# Designing a minibinder against a Bdellovibrionales thiol-disulfide oxidoreductase

Target, a thiol-disulfide oxidoreductase from unclassified Bdellovibrionales: MDKLTILYDGKCFMCENRVRHFLKLDKANVLTGQDYTQAEFDVSVYHLKMSDVDKYMHSIDSQGNVYQGIDTFIEIFKRIPKYKTLSRLLKLPLIKTIAQGFYHILAVYIRPRLPKRNCSKNVCQ

Starting binder: SPYRRRVEFDPETFRRYRELFERVARLPDPERRRRGYANLRLDSEVLLAAARRQARSASPEQREYYQAAARYIERQYAEILAALQ

Backbone model:
Amino acid sequence: MDKLTILYDGKCFMCENRVRHFLKLDKANVLTGQDYTQAEFDVSVYHLKMSDVDKYMHSIDSQGNVYQGIDTFIEIFKRIPKYKTLSRLLKLPLIKTIAQGFYHILAVYIRPRLPKRNCSKNVCQ
Amino acid sequence: SPYRRRVEFDPETFRRYRELFERVARLPDPERRRRGYANLRLDSEVLLAAARRQARSASPEQREYYQAAARYIERQYAEILAALQ
Repeated sequence: MDKLTILYDGKCFMCENRVRHFLKLDKANVLTGQDYTQAEFDVSVYHLKMSDVDKYMHSIDSQGNVYQGIDTFIEIFKRIPKYKTLSRLLKLPLIKTIAQGFYHILAVYIRPRLPKRNCSKNVCQ
Repeated sequence: SPYRRRVEFDPETFRRYRELFERVARLPDPERRRRGYANLRLDSEVLLAAARRQARSASPEQREYYQAAARYIERQYAEILAALQ
């Protein structure tokens, strides 16, 4: 299975823990996480804006394919045996549409209200 | 889903990659430098794949450009991997 890099917000505790959970389940070692808030990372290499990656979770495979939102979760779940059946279900058009709507509600209304790590001005790890 | 976008190789992105690599290499803090190299590993893999792909479909003149870019990225990738071990 091709490697997949998951872009996540290192300032968001819930986002980081979600990625850590997937990495723990990745026995084939084909998933890795990339904190996109690090100064040493440039999302523009992937023709992405910071506003895009803040809104929906993105991932990038080794061929340079960029996945967004529910497609990122489908790609993650394909690589984790425990979630493989869920990935197949999420590909069905009706199920995918419902999941995208639910994800949109979480991303727009719930996630911005969650606590974030305190960062000093101009310094975040 | 609105799309699967595939990263394409272009001269501006390659210039930014080269500048970022040089900046990371000069970082005095070993932990920041290591994080920078880890980020550059992904950049290198993606841009190398794109350069190789576009070299296969390019005219002979443009093919040499993409192949030269790929060789440069391969050298930087080897340095990145050595720094991360």

All structures and outcomes here are computer predictions, not laboratory measurements.

## Candidate 1

Q: What does D43→K in the binder's second helix do?

A: The modelled interaction gets weaker. Lysine lies against target F41, D42, V45 and Y46, but the hydrogen bonds that aspartate made with Y46 are gone. The added packing apparently cannot replace them.

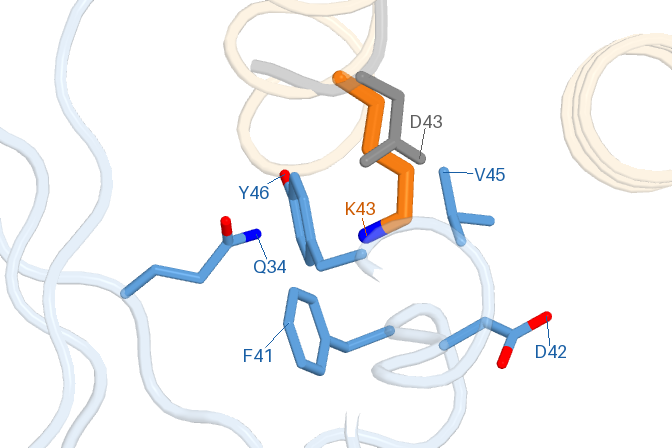
D43→K near target F41, D42, V45 and Y46, with the old side chain gray, the new one orange and target residues blue. These views use one predicted model apiece and draw its polar contacts as dashes; the discussion ignores those that don't recur across predictions.

## Candidate 2

Q: How does R16→S in the first helix fare?

A: Predicted binding weakens. Serine keeps the hydrogen bond to target S44, but binder N39 loses its bond to the target's E40 backbone, and binder D43 its backbone bond to target Y46. A long, positive side chain may suit this spot near target D42.

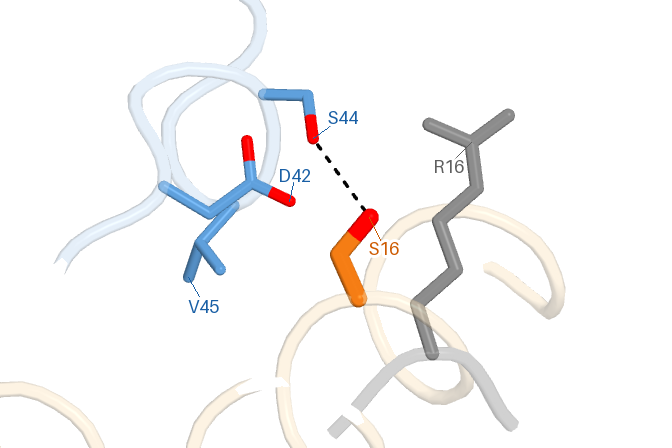
R16→S beside target D42, S44 and V45.

## Candidate 3

Q: What follows from V7→A after the strand, L20→F in the first helix and N39→D in the second?

A: The modelled interaction gets much weaker, with no reliable placement of the binder. Alanine trims a valine that packed against target Y46 and G64, while aspartate and the bulky phenylalanine both fall near target E40. Lost packing, charge repulsion or crowding could each contribute.

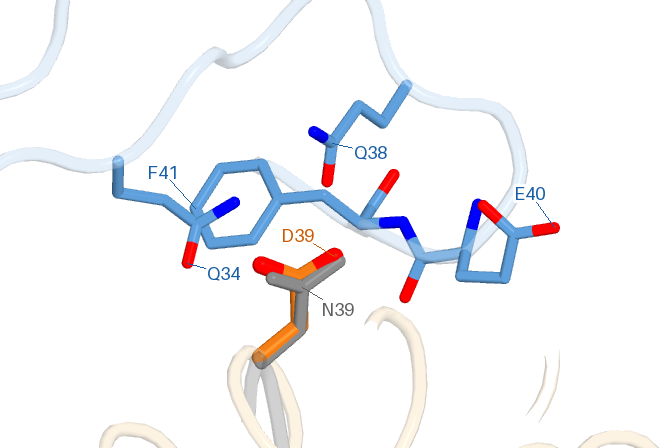
N39→D with target Q34, Q38, E40 and F41.

## Candidate 4

Q: What about R16→K in the first helix, with N39→Q and A49→N in the second?

A: Predicted strength is about the same. Lysine preserves the positive charge and the hydrogen bond to target S44. Glutamine gives up asparagine's bonds to target Q34, Q38 and E40 but still touches F41, while binder N49 bonds to the target's S62 backbone. Gains and losses may cancel.

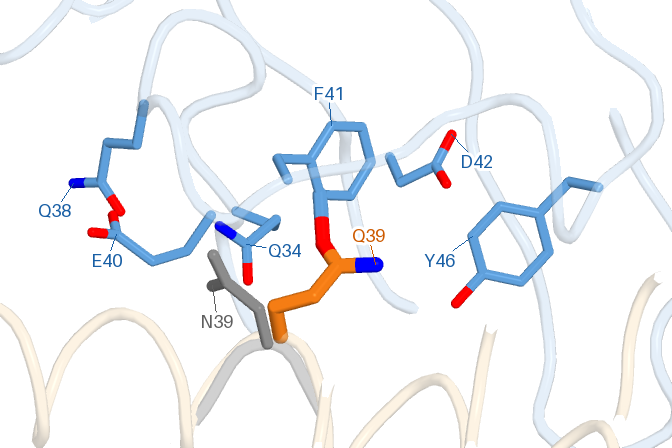
N39→Q near target Q34, Q38, E40 and F41.

## Candidate 5

Q: Does S1→P at the binder's N-terminus matter?

A: The modelled interaction is essentially unchanged. Neither residue makes lasting contact with the target, which probably explains the tolerance.

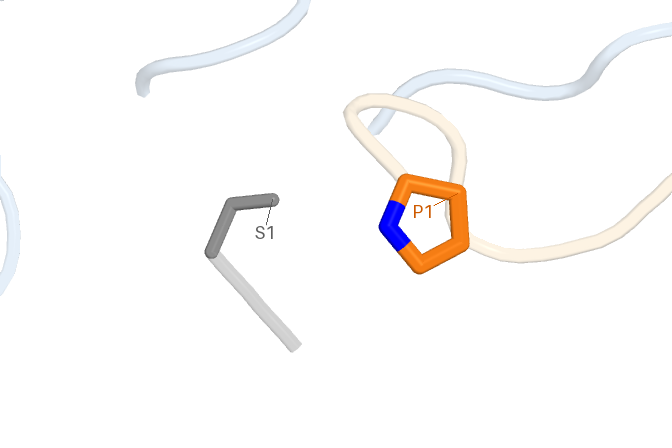
S1→P, with no target residue close enough to draw.

## Candidate 6

Q: How do R6→P in the strand and R53→W in the second helix fare?

A: Predicted binding is far weaker, and the binder's position becomes uncertain. R6 rested on target N65, and R53 hydrogen-bonded to the target's Q63 backbone. Proline may distort the strand where it pairs with the target, though the bulky tryptophan could also be responsible.

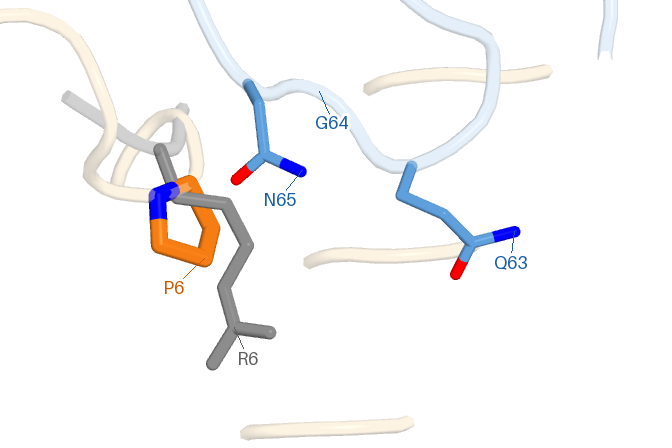
R6→P beside target Q63, G64 and N65.

## Candidate 7

Q: What happens with R16→A in the first helix and G36→A in the second?

A: The modelled interaction weakens sharply. Binder A16 cannot hydrogen-bond to target S44 and only grazes D42, while binder A36 presses against target E40. The result fits a preference for a long, positive residue at 16, but the two mutations' effects cannot be separated.

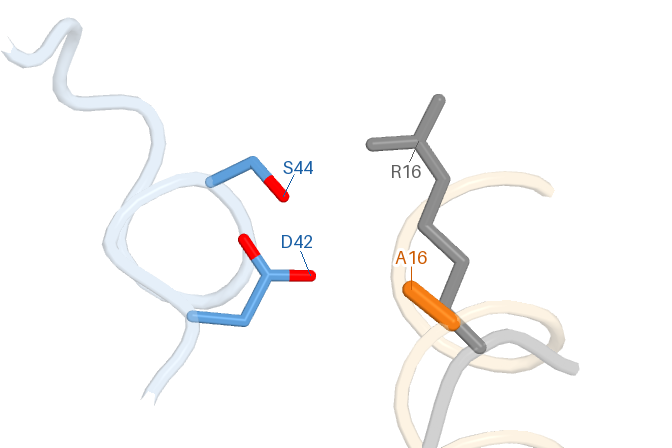
R16→A near target D42 and S44.

## Candidate 8

Q: What do V46→Y and A49→E, both in the second helix, do?

A: They leave the predicted interaction much weaker, without a dependable binding arrangement. The binder's valine fitted against target Y46 and G64, where an aromatic ring may be too large. Glutamate also adds bulk and charge beside target S62 and Q63, which alanine only brushed.

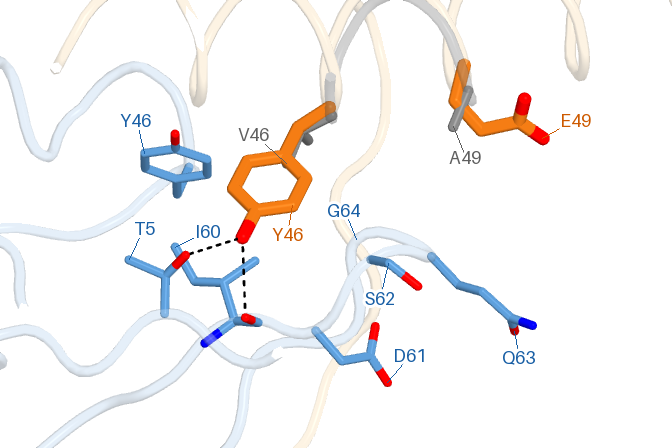
V46→Y and A49→E near target Y46, S62, Q63 and G64.

## Candidate 9

Q: How does the design respond to S1→D at the N-terminus, with N39→Y and A49→N in the second helix?

A: Modelled binding gets weaker. Tyrosine packs against target Q34, E40 and F41 and bonds to the D42 backbone, but asparagine's hydrogen bonds disappear, as does binder D43's backbone bond to target Y46. The ring may nudge the helix out of place. Binder N49 again bonds to target S62, and D1 has no stable contact.

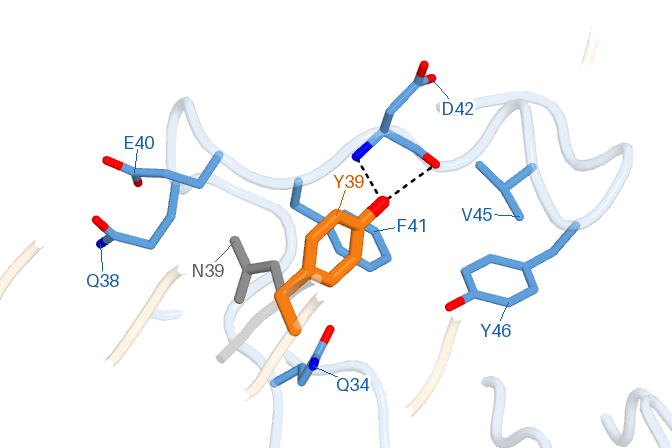
N39→Y with target Q34, E40, F41 and D42.

## Candidate 10

Q: What comes of Y3→P just before the strand and R4→S within it?

A: The modelled interaction gets stronger, and both mutations are kept. Tyrosine hardly reached target V66, whereas proline packs against target N65 and Y67. Serine trades arginine's contact with Y67 for hydrogen bonds to the V66 backbone and packing on Q68. Binder S1 now reaches target D71 and E75. Together, the smaller residues seem to let this segment lie closer and extend the strand pairing.

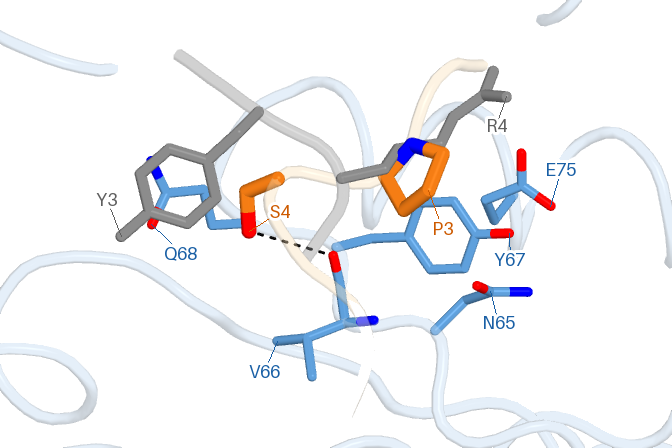
Y3→P and R4→S along target N65, V66, Y67 and Q68.

## Candidate 11

Q: What is the effect of P2→M near the N-terminus, R6→Q in the strand and R32→S in the second helix?

A: Little changes in predicted strength against the best design so far. Methionine, like proline, only skims target Y67 and D71, and glutamine maintains a hydrogen bond to target N65. Serine gives up the salt bridge to target E40, suggesting that this bridge is dispensable.

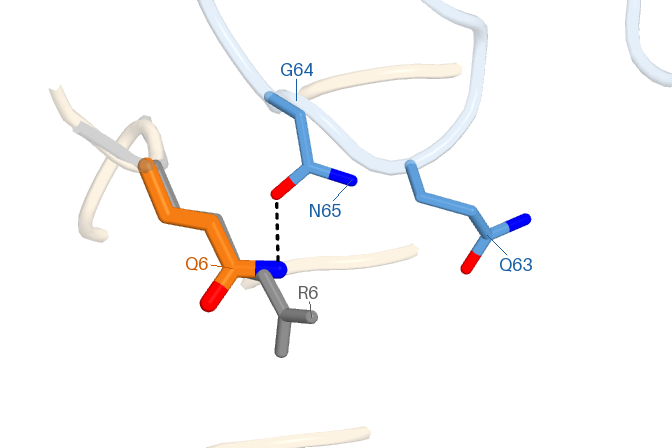
R6→Q beside target Q63, G64 and N65.

## Candidate 12

Q: What does L20→T in the first helix do?

A: It makes the modelled interaction much stronger and is carried forward. Leucine scarcely touched target E40 and D42. Threonine packs against E40, and binder R16 gains a salt bridge to D42, although binder R32 loses its bridge to E40. A small polar residue probably suits this acidic loop better than a larger hydrophobic one.

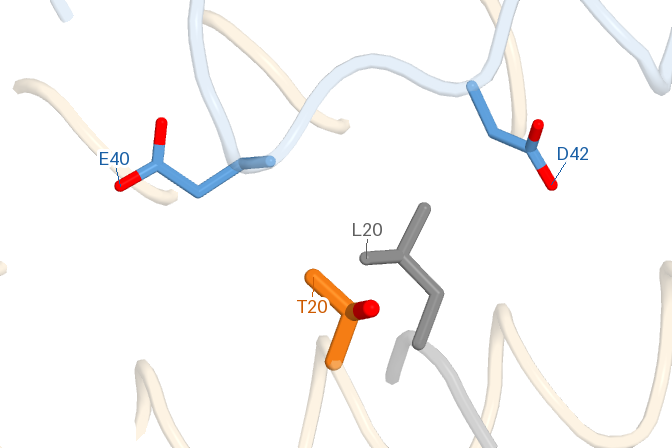
L20→T near target E40 and D42.

## Candidate 13

Q: How does R6→P in the strand fare alongside R35→Q and E45→T in the second helix?

A: Predicted binding drops steeply, and no convincing complex forms. Binder R6 had hydrogen-bonded to target N65, whereas R35 and E45 had no persistent contacts. Proline, shared with candidate 6, is the likeliest cause, since its ring restricts the backbone and removes an amide hydrogen.

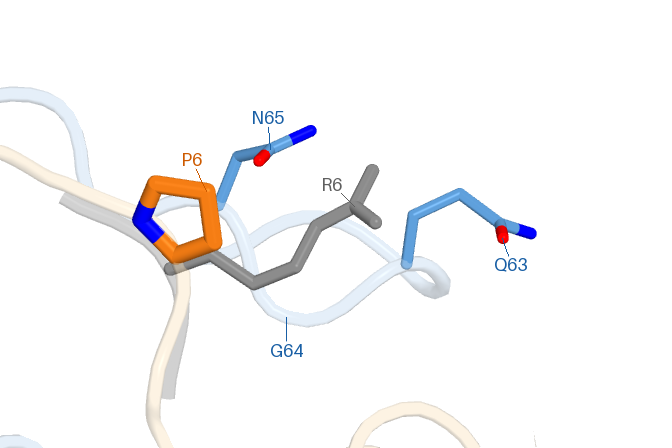
R6→P with target Q63, G64 and N65.

## Candidate 14

Q: What results from R5→H in the strand, with R35→Q and N39→A in the second helix?

A: The modelled interaction strengthens, and this becomes the best design so far. Histidine keeps arginine's contacts with target H47 and V66, adding packing on L48 and a hydrogen bond to the Y46 backbone. Glutamine reaches target Q38. Alanine sheds asparagine's side-chain bonds but touches target F41 and bonds to Q34 through its backbone. Compact residues may fit more snugly here, though no single mutation can take the credit.

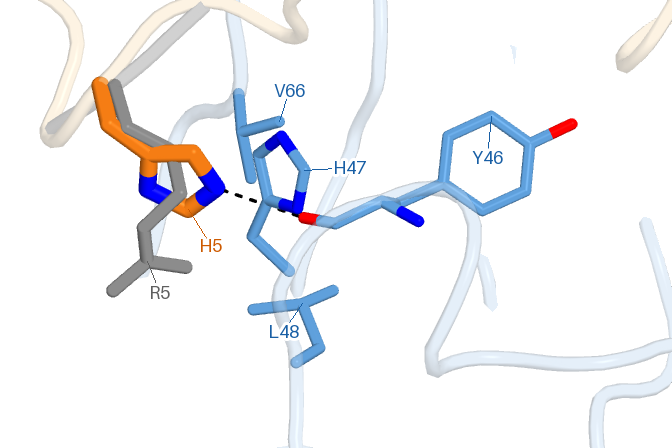
R5→H among target Y46, H47, L48 and V66.

## Candidate 15

Q: What about P2→R and V7→Q on either side of the strand, plus A39→N in the second helix?

A: The predicted interaction is far weaker, with no trustworthy position for the binder. P2 was peripheral, and earlier designs accommodated N39. Suspicion therefore falls on Q7, which puts a longer, polar side chain where valine packed against target Y46 and G64.

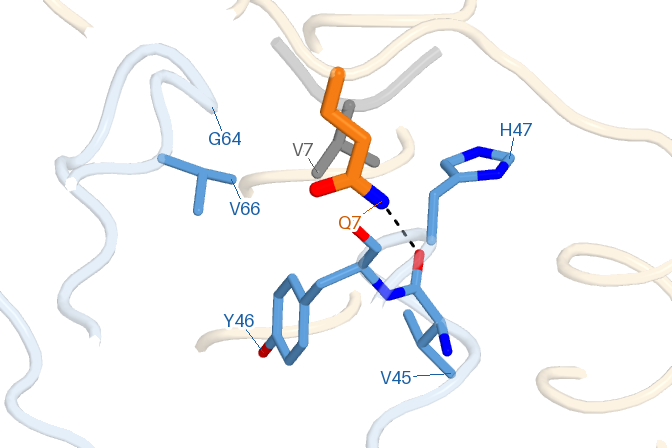
V7→Q near target Y46, G64 and V66.

## Candidate 16

Q: How do P3→I before the strand and D43→S in the second helix compare with the best design so far?

A: Modelled strength stays roughly level, and neither is adopted. Isoleucine covers target N65 and Y67 as proline did. Serine loses the side-chain hydrogen bond to target Y46 but retains the backbone one. Since lysine lost both, the backbone bond may matter more.

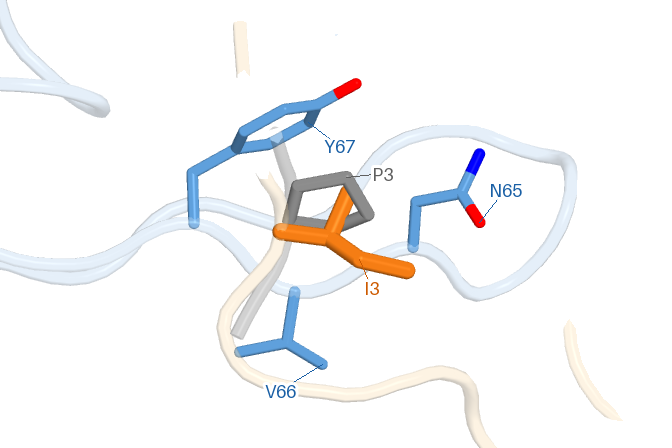
P3→I beside target N65, V66 and Y67.

## Candidate 17

Q: What does V46→P in the second helix do?

A: Predicted binding becomes much weaker, and the binder has no well-defined placement. Proline probably disrupts the helix along with valine's packing against target Y46 and G64. Taken with the tyrosine variant, this suggests a need for a modest hydrophobic residue that keeps the helix intact.

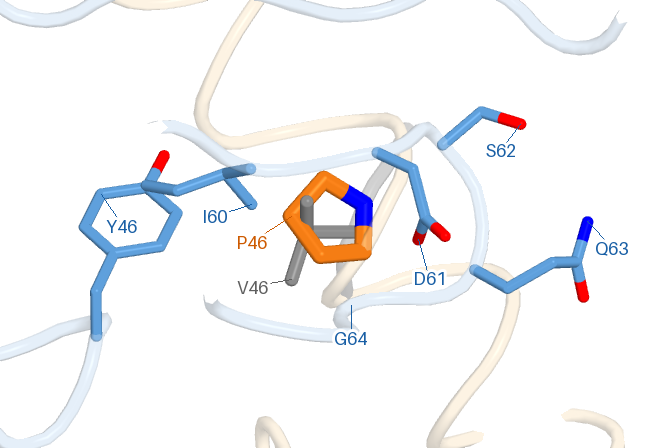
V46→P near target Y46, I60 and G64.

## Candidate 18

Q: What follows from H5→L in the strand, T13→I in the first helix and R32→F in the second?

A: The modelled interaction weakens greatly, leaving the complex uncertain. Leucine cannot make histidine's side-chain hydrogen bond to the target's Y46 backbone, isoleucine enlarges a residue resting on target V45, and phenylalanine cannot form a salt bridge with target E40. Each replaces a polar group with a hydrophobic one, and any could contribute.

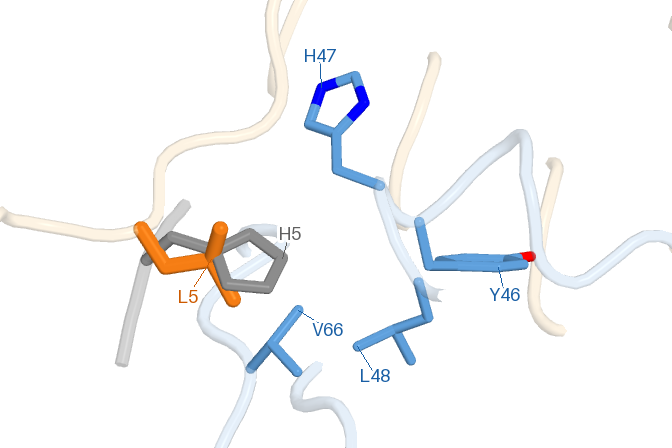
H5→L among target Y46, H47, L48 and V66.

## What the predictions favor

The best design overall is candidate 14, which carries Y3→P, R4→S, R5→H, L20→T, R35→Q and N39→A and is predicted to bind far more strongly than the starting design.

Final binder: SPPSHRVEFDPETFRRYRETFERVARLPDPERRRQGYAALRLDSEVLLAAARRQARSASPEQREYYQAAARYIERQYAEILAALQ

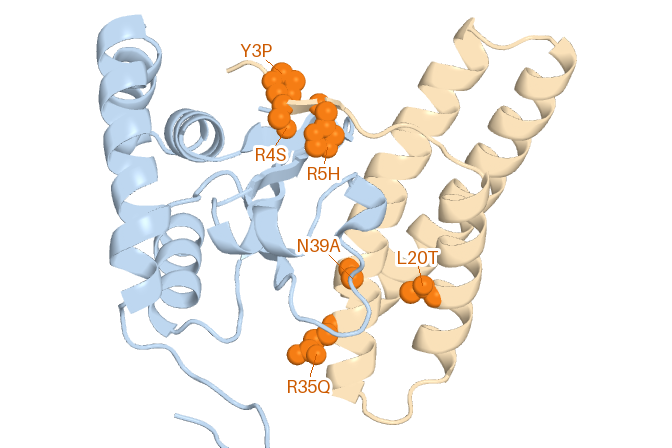
The final complex, with the target pale blue, the binder pale orange and side chains that differ from the start as orange spheres.

The predictions favor backbone pairing between binder residues 4–7 and target G64–V66, with proline or isoleucine at binder position 3, serine at 4 and histidine at 5. Around target Y46, they favor compact hydrophobic packing from binder V7, L42 and V46, and a short polar residue at 43 whose backbone can hydrogen-bond to the tyrosine.

Facing the target's acidic E40 and D42, they favor a long, positive side chain at binder position 16 and a small polar one at 20, with alanine fitting at 39. They argue against proline at binder positions 6 or 46 and lysine at 43. More tentatively, because these came in combinations, they disfavor replacing binder V7, putting bulky rings at 39 or 46, and making polar contact positions hydrophobic.